# A nanobody against ribonuclease VapC

The target, ribonuclease VapC from Hyphomicrobiales: MIDASALLAILLEEPEARNVRGRIASADGPFTSPLAIYETVARLVRLYGMSPQQADAIVRALLKEYGAKIVDVDDTITPHALDALDRYGRGRHPARLNFGDCFAYACARAHDAPLIYKGDDFAKTDLA

The starting nanobody: EVQLVESGGGLVQAGGSLRLSCVASGITLSKDLVAWYRQPPGNERDWVATILLSRAYYADSVKGRFTVSRDNAKNTLYLQMNSLEPEDTATYYCWDSDENIWGQGTLVTVSS

Predicted starting complex, target first:
Amino acid sequence: MIDASALLAILLEEPEARNVRGRIASADGPFTSPLAIYETVARLVRLYGMSPQQADAIVRALLKEYGAKIVDVDDTITPHALDALDRYGRGRHPARLNFGDCFAYACARAHDAPLIYKGDDFAKTDLA
Amino acid sequence: EVQLVESGGGLVQAGGSLRLSCVASGITLSKDLVAWYRQPPGNERDWVATILLSRAYYADSVKGRFTVSRDNAKNTLYLQMNSLEPEDTATYYCWDSDENIWGQGTLVTVSS
């Protein structure tokens, strides 16, 4: 499961980009969610003032480069997201997962997949 | 005055090539993000190509045929267009993210 932080690390050429690219390239069936796309797009819009449509096209071009699938977020994801909130949520745990983090965690758990991320957002979770 | 001026448009037969230029004056082109867009007749402006930092990104419809590049010494953004198709007929605009400004556009007409 490719988190928005991983996509941004690549697009913004952050120091972690090489490591993140390697993890995606070696993943068996890499995927992301519509929520991770939205978060990535929203960040690019804020940073550069580009249109959401331009940002979306850039993000999708990157996903296509890695052959990454986009999986639906349906109600089967909900229990995993609520578990993430209960265990790691802001005000409940030092991990302080926000809305997007809980759903990134949930998508990874629901598909029994590793979470590909940058930084410390998930470092205090069981998906670290 | 701060402006972007596109040039290099014209009439070309299908399969032909054109090179568009966008010269910035009054500003330095953004080091972070510059882009080409196009507006086909009677349609909305569509994204074509972007330089984001050190990498170029392309719309699916132009990938492999178009190449975006820049020359910082000339403060100029380029779009090399090869294997042109009638569907590429549009007014082409450059965009600078730092100033959030557009050029006036250059018309490309591809005849069959």

The site is mostly helical. It offers a hydrophobic surface formed by target Leu11, Leu12, Tyr48, Met50 and Ile58, alongside polar Glu13, Gln54 and Glu65. The binder meets it with its three CDR loops and nearby framework. Numbering runs sequentially along each chain and follows no antibody scheme.

Nothing here is measured in a lab: the structures are computed, and each effect is judged from the predicted interface. Every mutation is in the binder, and each variant is compared with the parent sequence, the best design up to that point.

## The CDR2 loop

After Leu52→Lys, is the binder predicted to attach better? No, far less well, and no reliable pose emerges. The binder's Leu52 rests against target Leu11 and Tyr48, so lysine probably pays a price for bringing a charge into greasy surroundings.

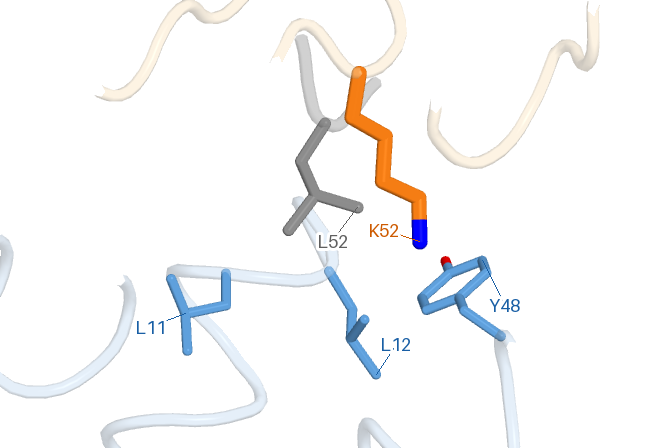
Leu52→Lys overlaid on the parent's pose, with the old side chain gray, the new one orange and target Leu11, Leu12 and Tyr48 blue. Only one of the repeated predictions is pictured each time, with dashes for its possible hydrogen bonds; the text counts only contacts that most of the models share.

What happens to predicted binding with Ser54→Thr? It is roughly unchanged, and serine stays. Both residues hydrogen-bond to target Glu13 through backbone and side chain. Threonine adds some packing there, but the shared hydroxyl may matter more than the extra methyl.

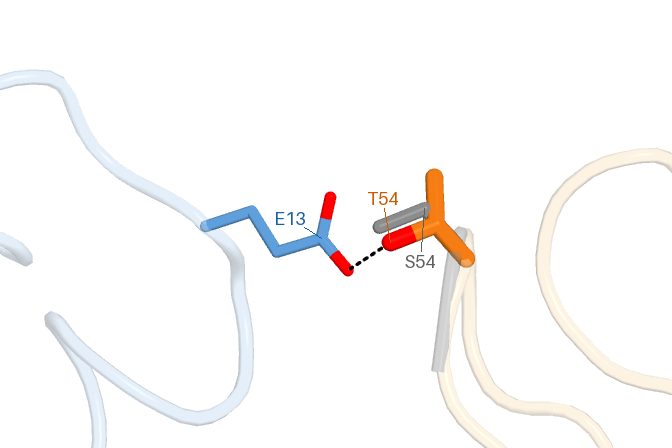
Ser54→Thr beside target Glu13.

Does Leu53→Met lower predicted binding? No, it goes up, and this variant becomes the parent sequence. Methionine lies against target Leu12 and Glu13 just as leucine does, while binder Thr50 loses touch with target Ile58. The contacts do not explain the gain, though a flexible, unbranched chain may fit more comfortably.

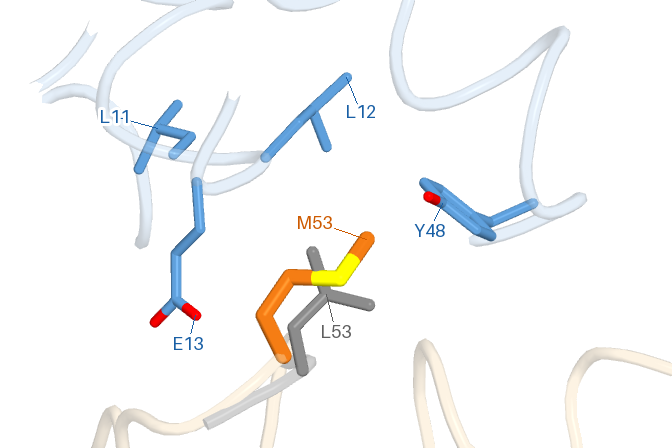
Leu53→Met with target Leu11, Leu12, Glu13 and Tyr48.

## CDR1 and its neighbours

With Asp32→Glu + Leu33→Tyr, should the binder attach better? Yes, the prediction improves, and both mutations are carried forward. In CDR1, the longer glutamate keeps aspartate's packing on target Tyr48 and adds a hydrogen bond to it. Tyrosine covers target Tyr48 and Met50 as leucine does, and also hydrogen-bonds to target Gln54.

Binder Leu52 gains contact with target Met50, while binder Trp95 leaves target Gly49 and Met50. The new hydrogen bonds plausibly help, but neither mutation can be credited alone.

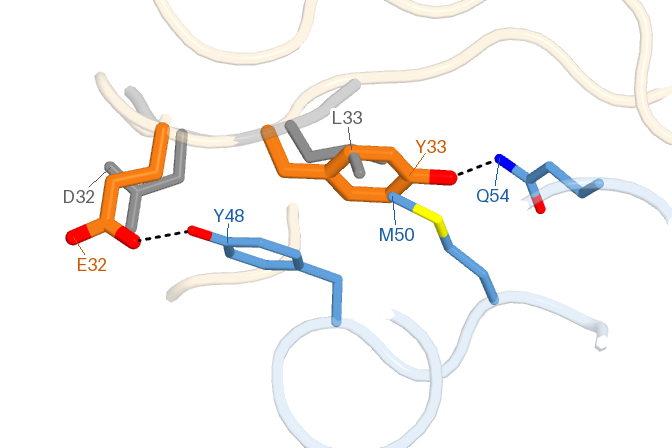
Asp32→Glu + Leu33→Tyr with target Tyr48, Met50 and Gln54.

How does modelled binding respond to Ala35→Pro? It weakens. Alanine has no lasting target contact, and proline only grazes target Gln54. Binder Trp95 regains target Gly49, but binder Glu32 lets go of target Tyr48 and binder Thr50 loses its hydrogen bond to target Gln54. Proline's rigid backbone may displace its neighbours in this sequence context.

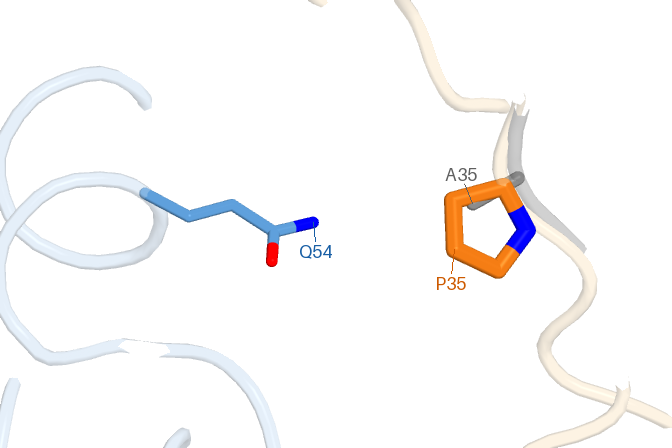
Ala35→Pro near target Gln54.

Is binding expected to fall with Tyr33→Trp + Tyr57→Leu? Yes, sharply, and the binder cannot be placed with confidence. Tryptophan is bulkier and lacks the hydroxyl that reaches target Gln54. In CDR2, leucine replaces a ring spanning target Leu11, Ile58 and Ala61. Either change could be responsible.

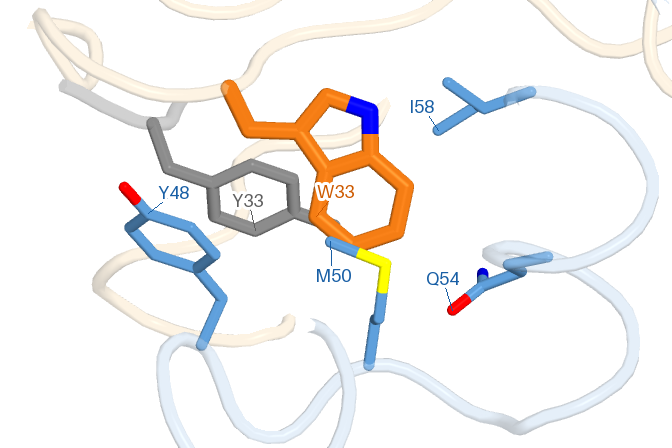
Tyr33→Trp with target Tyr48, Met50, Gln54 and Ile58.

Does Val34→Ser give better predicted attachment? No, it is poorer. Neither side chain keeps contact with the target, so the contacts offer no explanation. An indirect effect on the shape of CDR1 is possible.

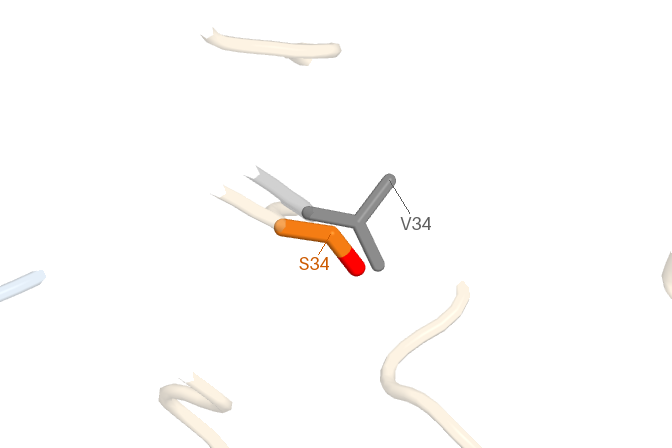
Val34→Ser, with no target residue near enough to draw.

## CDR2 and the flanking loops

What does Thr50→Asp + Ser54→Gln do to computed binding? It becomes much weaker. Aspartate preserves threonine's hydrogen bond to target Gln54, but the binder's new glutamine loses serine's hold on target Glu13. That loss is a likely cause, although placing an acid near target Ile58 could also hurt.

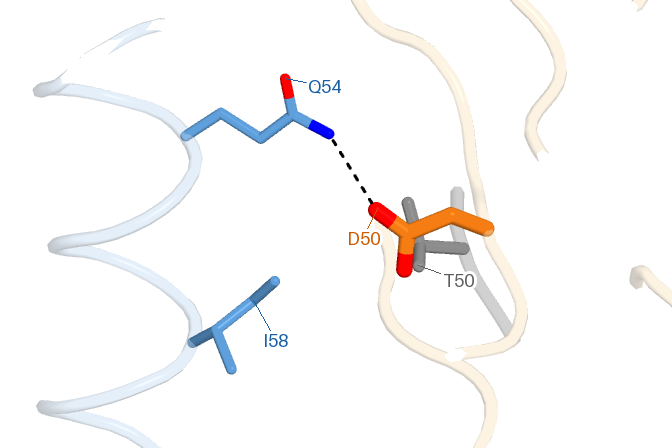
Thr50→Asp with target Gln54 and Ile58.

Does predicted binding go down with Thr50→Ser + Leu52→Pro + Ser54→Arg + Tyr57→Phe? Yes, steeply, leaving no trustworthy pose. In the parent, these CDR2 positions bond to target Gln54 and Glu13 and cover much of the hydrophobic surface. Proline could distort the loop and give up leucine's packing on target Tyr48 and Met50, but its effect is not separable from the others.

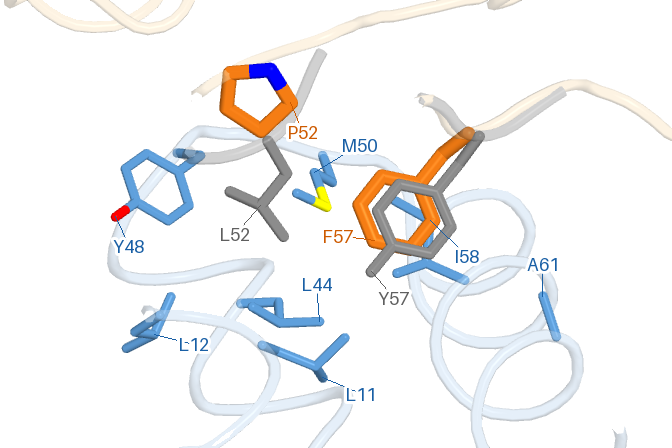
Leu52→Pro + Tyr57→Phe overlaid on the parent's pose, with target Leu11, Leu12, Leu44, Tyr48, Met50, Ile58 and Ala61.

After Tyr57→Ser + Ser97→Trp, is attachment predicted to improve? No, it is far worse, and the pose is uncertain. Serine is too small to replace tyrosine's ring over target Leu11, Ile58 and Ala61. In CDR3, binder Ser97 only brushes target Tyr48, and tryptophan might crowd that spot.

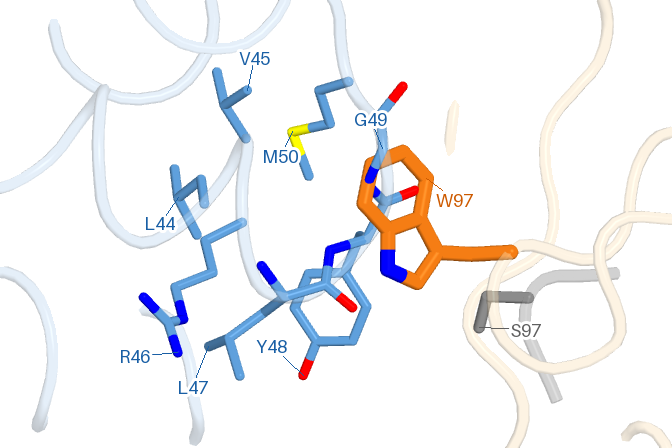
Ser97→Trp overlaid on the parent's pose, with target Leu44, Val45, Arg46, Leu47, Tyr48, Gly49 and Met50.

What is the predicted effect of Glu32→Arg + Tyr33→Phe + Leu52→Tyr + Ser54→Leu? Binding weakens greatly, with no convincing placement. The variant replaces side chains that hydrogen-bond to target Tyr48, Gln54 and Glu13, and puts a large ring where leucine meets target Tyr48 and Met50. Both lost polar pairing and crowding are plausible.

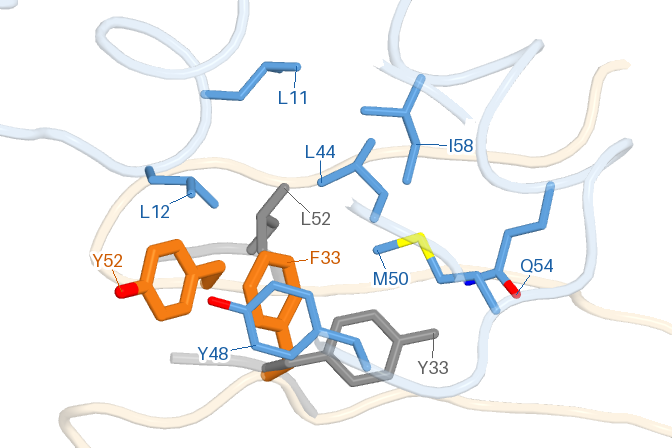
Leu52→Tyr + Tyr33→Phe overlaid on the parent's pose, with target Leu11, Leu12, Leu44, Tyr48, Met50, Gln54 and Ile58.

Would Tyr33→Asn + Met53→Asn reduce modelled binding? Yes, heavily, and again no dependable pose appears. The original side chains cover target Tyr48 and Met50 on one side, and Leu12 and Glu13 on the other. Short, polar asparagines are probably poor substitutes for that packing.

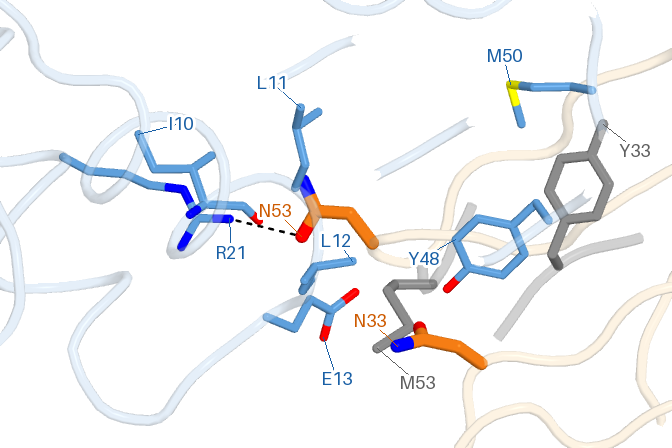
Met53→Asn + Tyr33→Asn with target Ile10, Leu11, Leu12, Glu13, Arg21, Tyr48 and Met50.

## Around the target's Gln54 and Glu13

With Lys31→Thr + Val34→Ser + Ala35→Pro + Asn100→Lys, is the binder expected to attach better? Yes, and all four mutations enter the parent sequence. Binder positions 31, 34 and 100 make no persistent target contact before or after, and Pro35 merely skims target Gln54.

The gains lie elsewhere: binder Tyr33 now packs on target Gln54, framework Trp47 hydrogen-bonds to that same residue, and binder Ser97 settles against target Tyr48. Val34→Ser and Ala35→Pro each lower the prediction alone, so their effect depends on context. The combination may reposition the loops, but which mutations drive this is unresolved.

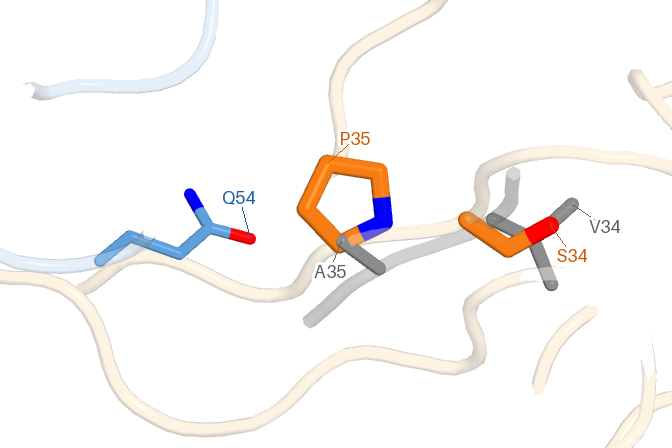
Ala35→Pro + Val34→Ser near target Gln54.

What happens to computed binding with Tyr33→Leu + Ser34→Val + Pro35→Ala + Met53→Leu? It gets much weaker. These mutations restore starting residues. Leu33 keeps target Tyr48 but loses target Met50 and Gln54, while the contacts at binder positions 34, 35 and 53 are unchanged.

Binder Trp47, Leu52 and Tyr57 also lose their links to target Gln54, Met50 and Ala61, respectively, though binder Trp95 picks up target Gly49. This suggests the earlier changes support contacts beyond their own.

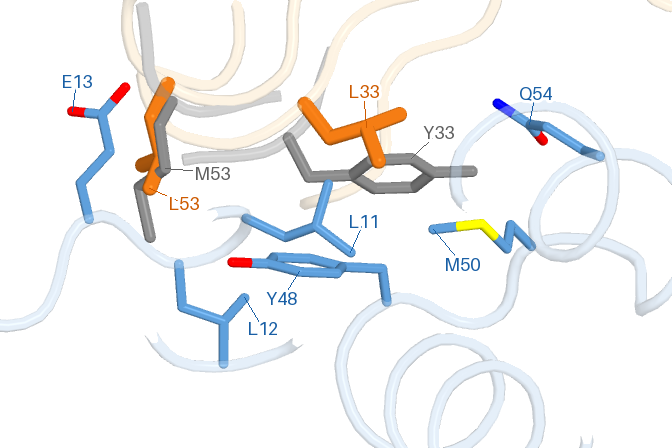
Tyr33→Leu + Met53→Leu with target Leu11, Leu12, Glu13, Tyr48, Met50 and Gln54.

Does Tyr33→Phe + Tyr57→Thr lower predicted binding? Yes, by a lot. Phenylalanine retains tyrosine's packing but cannot hydrogen-bond to target Gln54. Threonine touches target Ala57 and Ile58, where the ring reaches Ile58 and Ala61. Binder Trp47 loses its bond to target Gln54, and binder Leu52 leaves target Met50. The missing hydroxyl at 33 and the missing ring at 57 may both contribute.

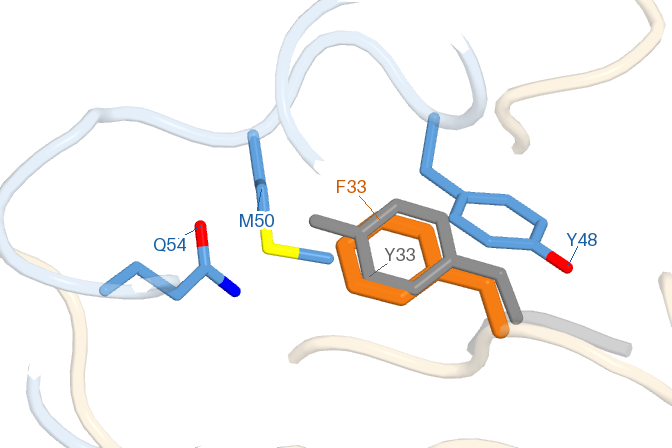
Tyr33→Phe with target Tyr48, Met50 and Gln54.

After Thr50→Ile + Ser54→Arg, does the model show better attachment? No, the binder is predicted to attach less well. Isoleucine trades the hydrogen bond to target Gln54 for packing on target Ile58. Arginine keeps the backbone bond to target Glu13 and replaces serine's side-chain bond with packing and a salt bridge.

Binder Tyr33 stops packing on target Gln54, binder Trp47 loses its bond there, and binder Ser97 loses its packing on target Tyr48. The salt bridge apparently cannot offset these losses.

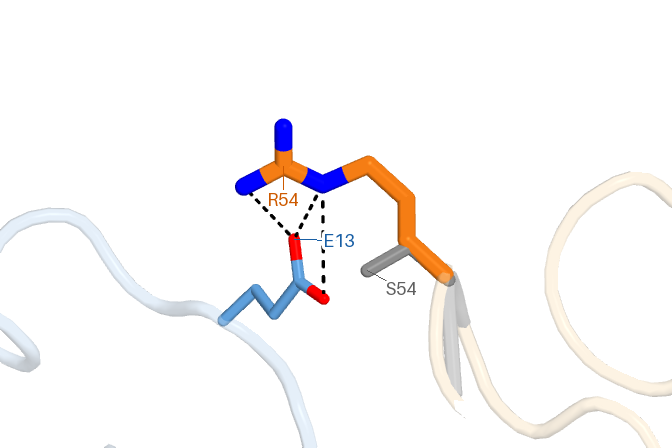
Ser54→Arg beside target Glu13.

How does predicted binding change with Thr50→Ser + Ser54→Ala? It weakens greatly. Serine at 50 still hydrogen-bonds to target Gln54, but alanine at 54 has no stable contact with target Glu13. As with glutamine there, losing this anchor is the likelier cause, although position 50 changes in both variants.

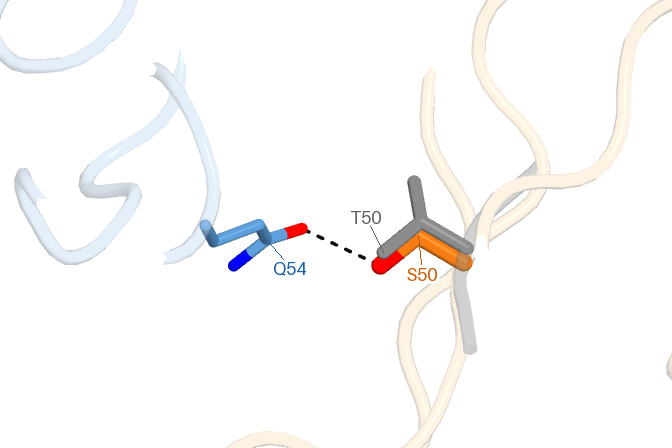
Thr50→Ser beside target Gln54.

## What the VapC surface asks for

The best design carries Lys31→Thr + Asp32→Glu + Leu33→Tyr + Val34→Ser + Ala35→Pro + Leu53→Met + Asn100→Lys. Its predicted binding is far better than the starting nanobody's, and its modelled interface is moderately confident.

Its sequence: EVQLVESGGGLVQAGGSLRLSCVASGITLSTEYSPWYRQPPGNERDWVATILMSRAYYADSVKGRFTVSRDNAKNTLYLQMNSLEPEDTATYYCWDSDEKIWGQGTLVTVSS

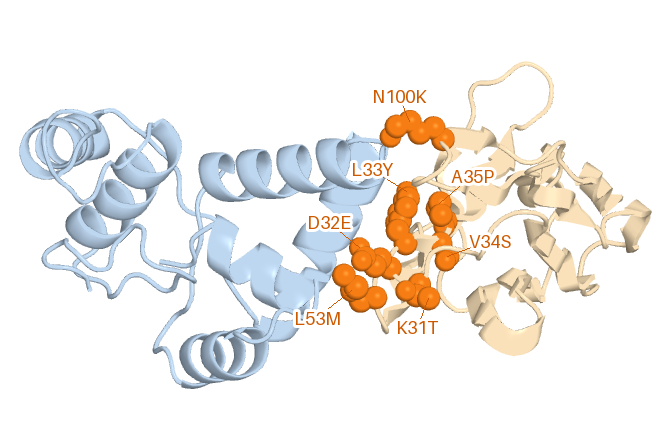
The final complex, with the target pale blue, the binder pale orange and side chains that differ from the start as orange spheres.

The predictions favor surrounding target Gln54 with hydrogen-bonding partners: binder Tyr33, Tyr37, Trp47 and Thr50. Tyrosine suits position 33 because its ring also covers target Tyr48 and Met50. Binder Glu32 bonds to the side chain of target Tyr48, binder Trp95 bonds to its backbone, and binder Ser97 packs against it.

In CDR2, they favor hydrophobic leucine at 52, methionine at 53 against target Leu12, and tyrosine at 57 over target Ile58 and Ala61. Position 54 does best with a small hydroxyl residue, serine or threonine, facing target Glu13. Binder Arg55 forms a salt bridge with target Glu65, although no variant tests it.

The predictions argue against lysine at 52 and against giving up the hold on target Glu13. Every variant replacing Tyr33 or Tyr57 also fares poorly, though always with other mutations present. Ser34 and Pro35 are favored only in combination with Thr31 and Lys100, so avoid introducing either on its own.